# Minibinder design against a Bacteroidales HotDog ACOT-type domain

A phenylalanine on a loop, just ahead of a helix, marks this site on a HotDog ACOT-type domain-containing protein from Bacteroidales. The site also includes two adjacent histidines and a stretch of β-strand. All structures and binding effects here come from prediction rather than measurement.

Target sequence: MALEKVINYKMIKSEDLNHHGTLFAGRCSEWFVETSFIAAGSRLNPKHIVCLKVHGLEFLHPMRLGNILGFESSIVHVGRTTLTVYTKIHEINSPNIKRLDGFITFCYVDNESKSTPHNLTLEFSTEEEKHLHERAANLMQSRD

Starting minibinder, 69 residues: GRSIYLDLSDLGGNLRNKDNALAFAESLRERAQRVDDDADDDDDEGKYYAEGLREVAIGFERIADKFFS

Modelled complex:
Amino acid sequence: MALEKVINYKMIKSEDLNHHGTLFAGRCSEWFVETSFIAAGSRLNPKHIVCLKVHGLEFLHPMRLGNILGFESSIVHVGRTTLTVYTKIHEINSPNIKRLDGFITFCYVDNESKSTPHNLTLEFSTEEEKHLHERAANLMQSRD
Amino acid sequence: GRSIYLDLSDLGGNLRNKDNALAFAESLRERAQRVDDDADDDDDEGKYYAEGLREVAIGFERIADKFFS
């Protein structure tokens, strides 16, 4: 089953800035993890989802006071017990310019926090989806 | 062209539990310290990179505290 994109919006406020007047990268990282988790939780019970691994982050453009960020998340790879989410960030007035992206993997667990099958499957309808799936699959093969 | 503001693409982090999330944050701080140790006084790009690493480290310390408390 192909999973739809989940979009979350965040407005940058003065409390979110570093001393350079740009979005504090820690705050952005919190939002990245949170919005990625929401995408996984849209399909599976959130009480049974735990973070496993962030696969790196690429901050492409600074973000500033008054910017409104769209976090666009989708599940792009599933294993037997795992789900990998791709999240990209754009600014609402320039939606084609990627500000940040990254992959994060979650695990589905039982009530004893042991990995358990989630039974999701994915179907891809676009070349972009297939490409993201392949990128996620390659990251999962890097088991260190 | 495309400008990479802060490239952490080579720094994946294990988030399986609080200790692993904190260890990832520490690895970012250690990378930042190595950048500072290798930088001369006029390396503004290195200083921004190290600062960014420390900002992300704080973010993952907060994630460790909130997600695994």
């Amino acid at each position: 089953m192909a999973l739809e994109k989940v979009i979350n919006y965040k407005m940058i406020k003065s409390e979110d800035l570093n001393h350079h007047g740009t979005l504090f990268a820690g705050r952005c990282s919190e939002w990245f993890v949170e919005t990625s988790f929401i995408a996984a939780g849209s399909r599976l019970n959130p009480k049974h989802i735990v973070c496993l691994k962030v696969h790196g982050l690429e901050f492409l453009h600074p973000m500033r006071l008054g910017n409104i960020l769209g976090f666009e998340s989708s599940i792009v790879h599933v294993g037997r017990t795992t789900l990998t989410v791709y999240t990209k960030i754009h600014e609402i007035n320039s939606p084609n310019i990627k500000r940040l992206d990254g992959f994060i993997t979650f695990c589905y667990v039982d009530n004893e926090s042991k990995s358990t099958p989630h039974n999701l499957t994915l179907e891809f309808s676009t070349e972009e989806e297939k490409h993201l799936h392949e990128r996620a699959a390659n990251l999962m093969q890097s088991r260190d | 062209g495309r400008s990479i503001y802060l490239d952490l693409s080579d720094l994946g982090g294990n988030l399986r539990n609080k200790d692993n999330a904190l260890a990832f944050a520490e690895s970012l701080r250690e990378r930042a310290q190595r950048v500072d140790d290798d930088a001369d006084d006029d390396d503004d790009e290195g200083k921004y990179y190290a600062e960014g690493l420390r900002e992300v480290a704080i973010g993952f310390e907060r994630i460790a505290d909130k997600f695994f408390s």

The binder's first strand and the loop after it run along target residues Leu52 to Phe59, while its second helix lies across target Phe24, Ala25, Glu30 and Val33. Each trial makes replacements in the binder's parent sequence, meaning the best design so far.

## Trial 1: Y5R+V56A

Computationally, the binder carrying Y5R+V56A binds far less favorably than the parent sequence. No reliable pose emerges. In the parent, strand residue Tyr5 rests against target Phe59, His61 and Pro62, and helix residue Val56 against target Ala25 and Phe59. Both replacements may weaken the nonpolar cover around that phenylalanine.

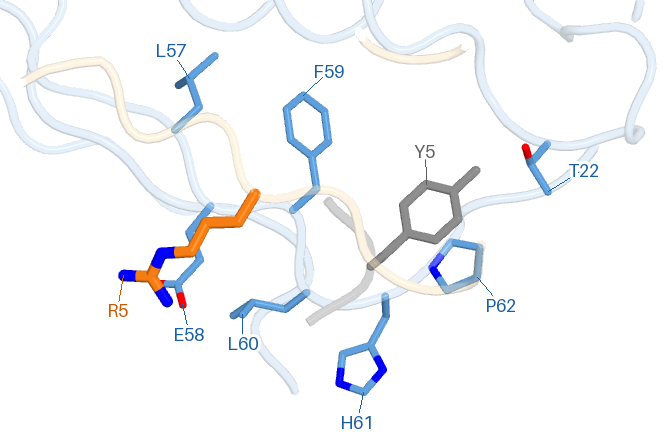
Y5R overlaid on the parent pose near target Phe59, His61 and Pro62, with the old side chain gray, the new one orange and target residues blue. Only one of the repeated predictions is pictured each time, with dashes for its possible hydrogen bonds; the text follows the consensus of the predictions, so the two can differ.

## Trial 2: L8F+R16P+I58V+R62H

In terms of predicted binding, L8F+R16P+I58V+R62H is a large step backward. In the parent, loop residues Leu8 and Arg16 form backbone hydrogen bonds with target Leu57 and Leu52, respectively. On the helix, Ile58 contacts target Phe24 and Arg62 makes a salt bridge to target Glu30. The variant cannot be placed with confidence, and no single replacement can be blamed.

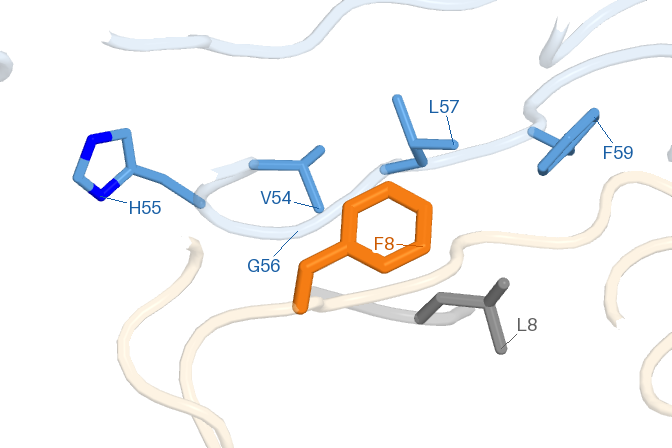
L8F overlaid on the parent pose near target Val54, Leu57 and Phe59.

## Trial 3: I4V+N14G+E55Q+V56A

I4V+N14G+E55Q+V56A is predicted to weaken binding greatly, leaving no dependable pose. Binder Ile4 and Asn14 only graze the target, but Glu55 hydrogen-bonds to target Asn18 and the Ala25 backbone. Removing its charge, or again shrinking Val56, could loosen the helix.

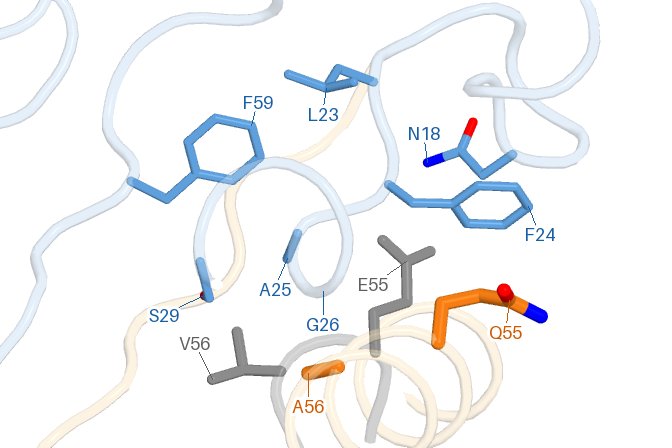
E55Q and V56A near target Asn18, Ala25 and Phe59.

## Trial 4: G12P

With G12P, predicted affinity declines from the parent sequence. Loop residue Gly12 skims target Val54, His55 and Gly56, whereas proline has no lasting contact. Small contacts appear elsewhere, so the cost may lie in how proline restricts the loop's shape.

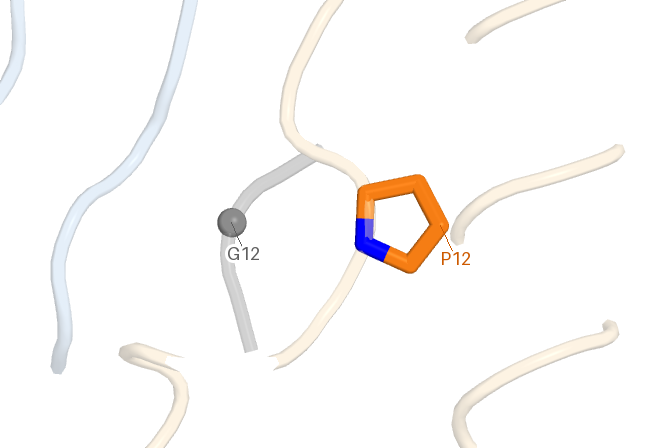
G12P, with the parent overlaid on the new pose and no target residue close enough to draw.

## Trial 5: I63M

For the binder carrying I63M, modelled association is strongly disfavored relative to the parent sequence. Both side chains lie against Glu30 and Val33 on the target helix, so the contacts do not explain the loss. Branched isoleucine may fit more snugly than flexible methionine.

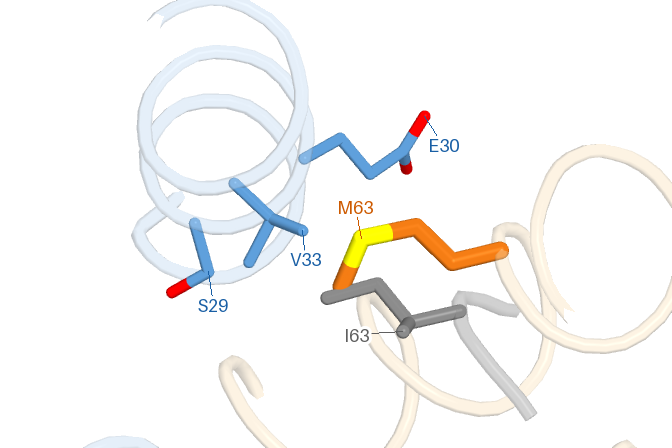
I63M beside target Ser29, Glu30 and Val33.

## Trial 6: G12I+E55F

The computed effect of G12I+E55F is highly unfavorable, and the pose becomes uncertain. A phenylalanine cannot reproduce the side-chain hydrogen bonds from binder Glu55 to target Asn18 and Ala25. Isoleucine may also strain the loop at binder position 12.

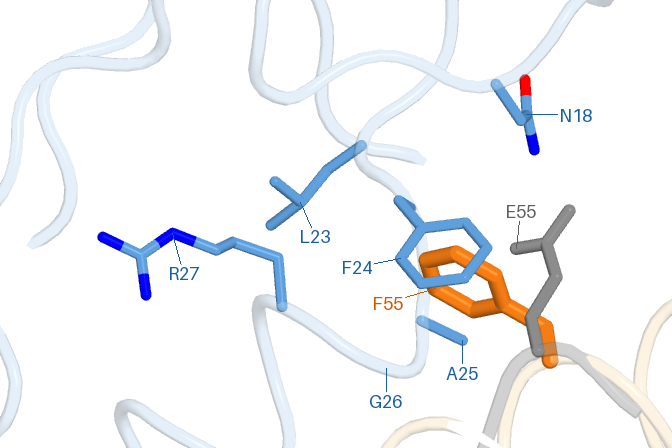
E55F overlaid on the parent pose near target Asn18, Phe24 and Ala25.

## Trial 7: F68Y

Computationally, the binder carrying F68Y binds more favorably than the parent sequence. Both rings, near the binder's C-terminus, only brush target Cys51, leaving the benefit of the added hydroxyl unexplained. F68Y joins the parent sequence.

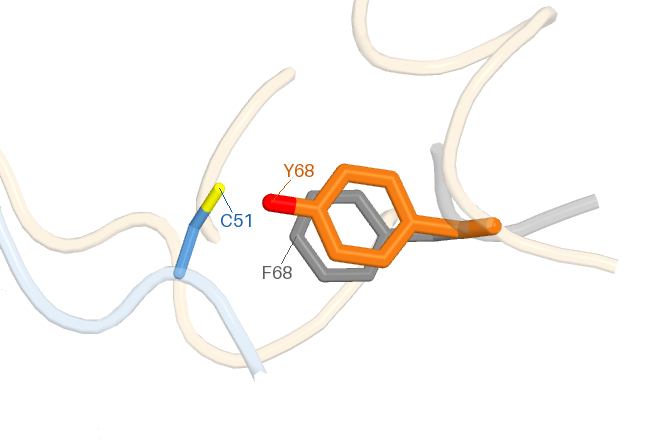
F68Y near target Cys51.

## Trial 8: G13A+E51D

For predicted binding, G13A+E51D is a step backward. Loop residue Ala13 keeps glycine's backbone bond to target Val54. Helix residue Glu51 hydrogen-bonds to target His19 and His20, but the shorter aspartate reaches only His20 and no longer nestles against it. Lost reach is plausible, though the alanine may contribute.

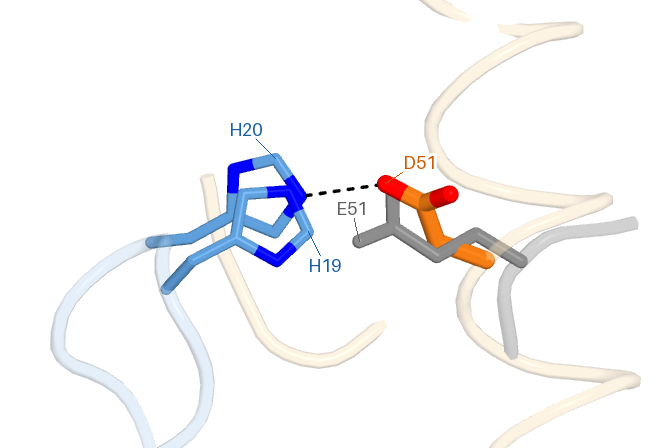
E51D beside target His19 and His20.

## Trial 9: S3D+R62Q

S3D+R62Q is predicted to leave binding about the same, and the parent sequence is kept. Binder position 3 stays at the fringe of the interface. Gln62 still leans on target Glu30 but loses the salt bridge, suggesting that this charge pair adds little.

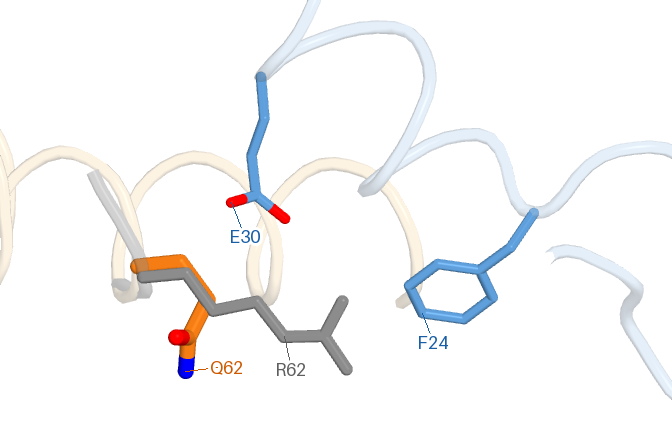
R62Q near target Phe24 and Glu30.

## Trial 10: I4V+G12P

With I4V+G12P, predicted affinity declines sharply. The binder strand appears to slide: Val4 gains a backbone bond to target Phe59, and Tyr5 moves onto target Gly56 and Leu57. Pro12 makes no stable contact. Binder Leu15, Tyr48 and Val56 lose their packing with target Val54, His20 and Phe59, respectively.

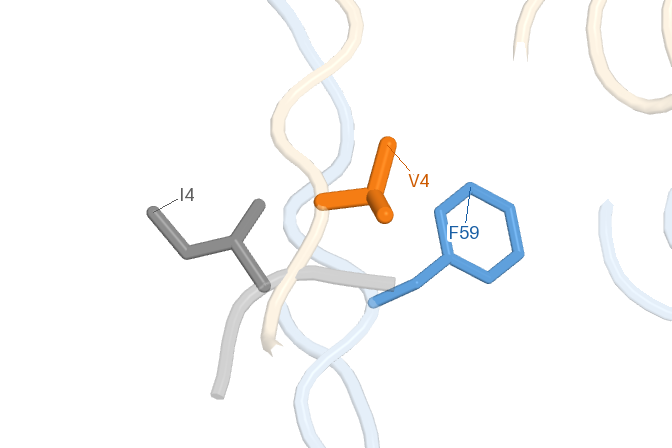
I4V near target Phe59, with the parent overlaid on the new pose.

## Trial 11: S3D

For the binder carrying S3D, modelled association is on par with the parent sequence, which is retained. Serine grazes target Leu60, and aspartate grazes target Leu60 and Pro62. This neutral result supports reading R62Q in trial 9 as roughly neutral too.

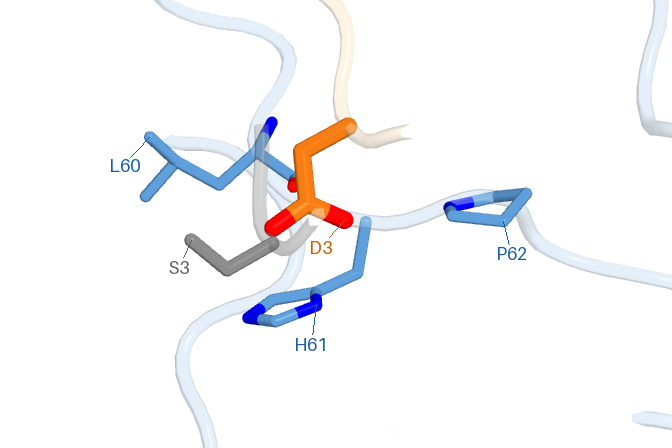
S3D near target Leu60, His61 and Pro62, with the parent overlaid on the new pose.

## Trial 12: E55D

The computed effect of E55D is strongly unfavorable. Aspartate keeps the charge and still lies against target Phe24 and Ala25, but loses the hydrogen bonds to target Asn18 and the Ala25 backbone. One methylene shorter than glutamate, it apparently cannot reach these partners.

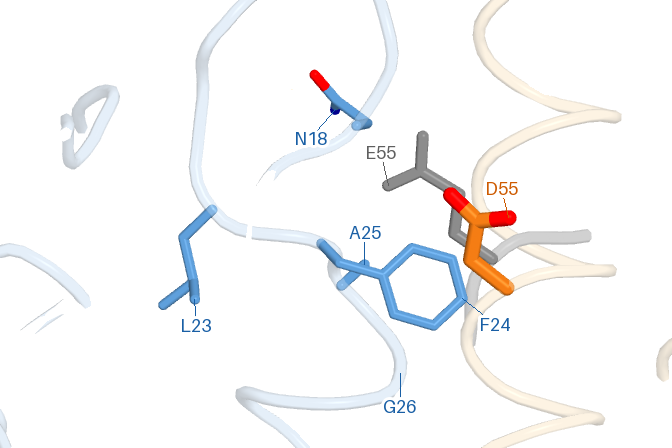
E55D among target Asn18, Phe24, Ala25 and Gly26.

## Trial 13: E55I

Computationally, the binder carrying E55I binds far less favorably than the parent sequence. No credible pose remains. Isoleucine offers nonpolar surface but cannot hydrogen-bond to target Asn18 or Ala25 through its side chain. Together with E55D, this suggests that both length and a polar tip matter.

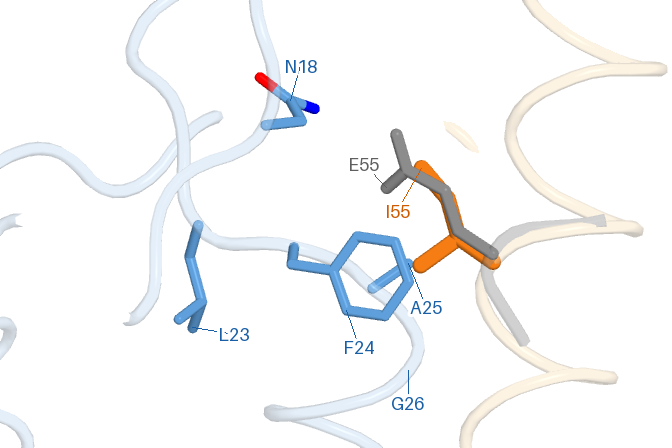
E55I overlaid on the parent pose near target Asn18, Phe24 and Ala25.

## Trial 14: G12P+G52Q

In terms of predicted binding, G12P+G52Q is an improvement. Pro12 again has no lasting contact, while Gln52 lightly touches target Phe59 as well as Ala25. Binder Tyr5 shifts as in trial 10, the same packing is lost, and binder Leu8 gains a backbone bond to target His55.

Given proline's earlier results, glutamine may be what helps, perhaps by steadying the helix better than glycine does, but it is never tested alone. Both replacements join the parent sequence.

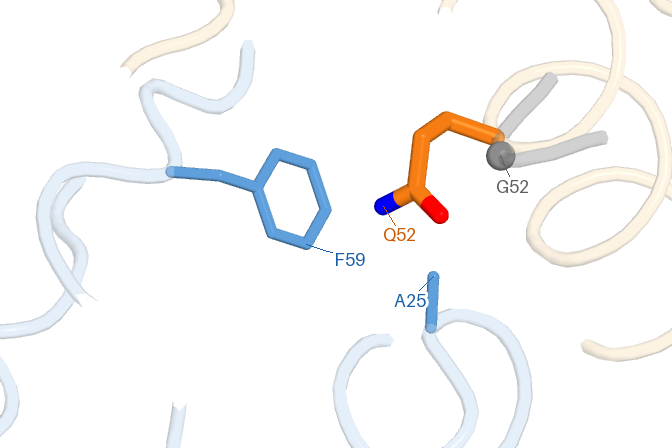
G52Q near target Ala25 and Phe59.

## Trial 15: L11F+R16K+E51R+G59A

L11F+R16K+E51R+G59A is predicted to weaken binding. Binder Lys16 holds target Leu52 but loses arginine's contacts with target Val50, Cys51, Ser113 and Ser115. Arg51 keeps the hydrogen bond to target His20 but not to His19. Binder Ala59 settles against target Gly26, and Phe11, like leucine, only skims target Lys53. Their effects cannot be separated.

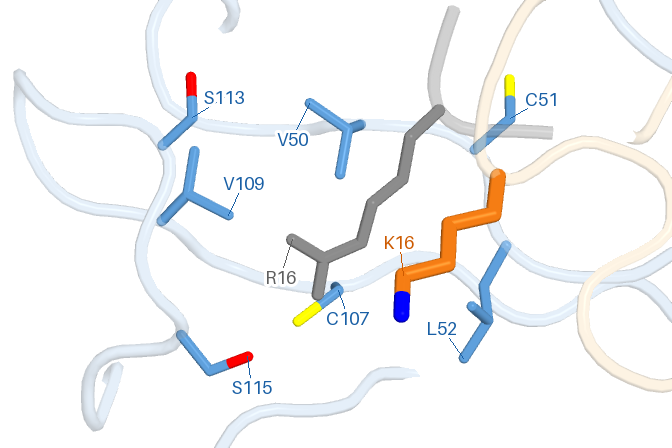
R16K near target Cys51, Leu52, Ser113 and Ser115.

## Trial 16: L6I+R16P+A21V+F24T

With L6I+R16P+A21V+F24T, predicted affinity improves on the parent sequence. Binder Ile6 preserves the backbone bond to target Leu57 and the packing with Phe59. Pro16 keeps only target Leu52, so arginine's wider network seems dispensable. Val21 and Thr24, in the binder's first helix, make no stable target contact.

Binder Asn14 gains hydrogen bonds to the backbone of target Leu52 and Val54, possibly reflecting a better-seated loop. No replacement can be credited alone, and all four join the parent sequence.

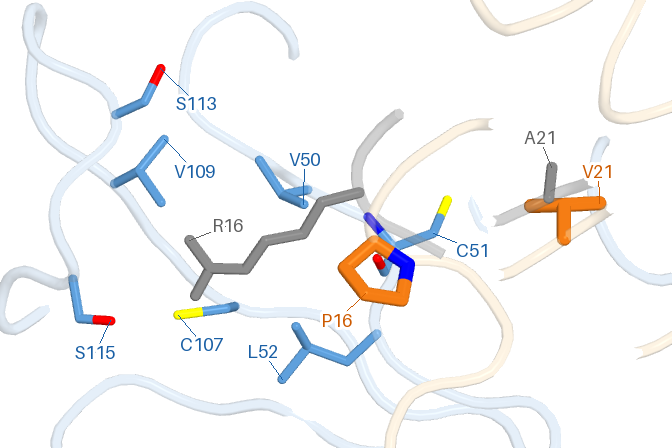
R16P and A21V, with target Val50, Cys51, Leu52 and Ser115.

## Trial 17: L15I+I58V+R62P+I63Y

For the binder carrying L15I+I58V+R62P+I63Y, modelled association is strongly disfavored, and the pose shifts. Binder Leu15 sits among target Cys51, Leu52, Val54 and Ile104, whereas Ile15 moves to target Cys107 and Val109. Val58 retains target Phe24. Pro62 loses target Phe24 and Glu30 and may distort the helix, while Tyr63 keeps target Val33 but loses Glu30. The parent sequence stays.

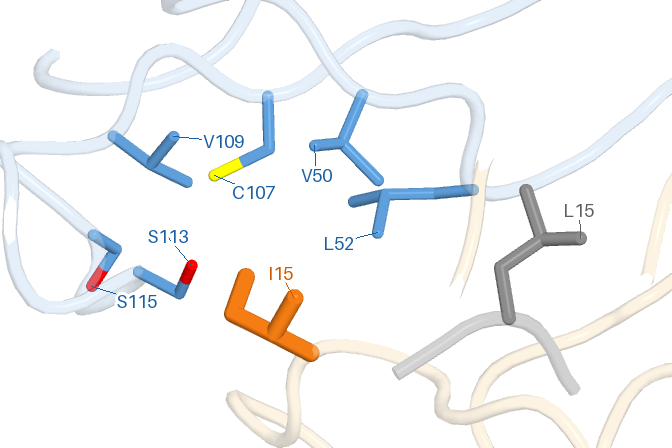
L15I near target Leu52, Cys107 and Val109, with the parent overlaid on the new pose.

## The final design

The best design comes from trial 16 and carries L6I+G12P+R16P+A21V+F24T+G52Q+F68Y. It is predicted to bind far better than the starting design, with a confidently modelled interface.

Final sequence: GRSIYIDLSDLPGNLPNKDNVLATAESLRERAQRVDDDADDDDDEGKYYAEQLREVAIGFERIADKFYS

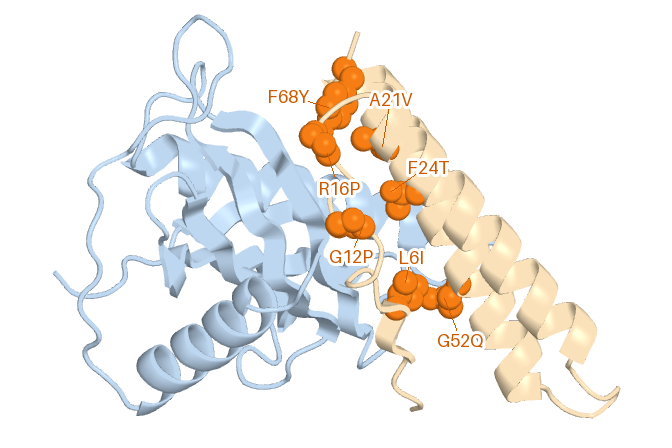
The final complex, with the target pale blue, the binder pale orange and side chains that differ from the start as orange spheres.

## What the predictions favor

The predictions favor backbone pairing along target Leu52 to Phe59, supplied by binder Ile4, Ile6, Leu8, Ser9, Asn14 and Leu15. Aliphatic side chains accompany it: binder Leu15 against target Val54 and Ile104, and binder Ile6 and Val56 against target Phe59.

On the binder helix, the clearest preferences are glutamate at 55, long enough to reach target Asn18 and the Ala25 backbone, and isoleucine over methionine at 63, against target Val33. With weaker evidence, they favor keeping Glu51 by target His20 and Ile58 on target Phe24. Binder positions 3 and 62 tolerate the polar replacements tried, and tyrosine is preferred at 68.

The predictions argue against shorter or nonpolar residues at binder position 55, and more tentatively against alanine at 56 or proline within the helix. Loop prolines depend on context, appearing in both weaker and stronger predicted binders.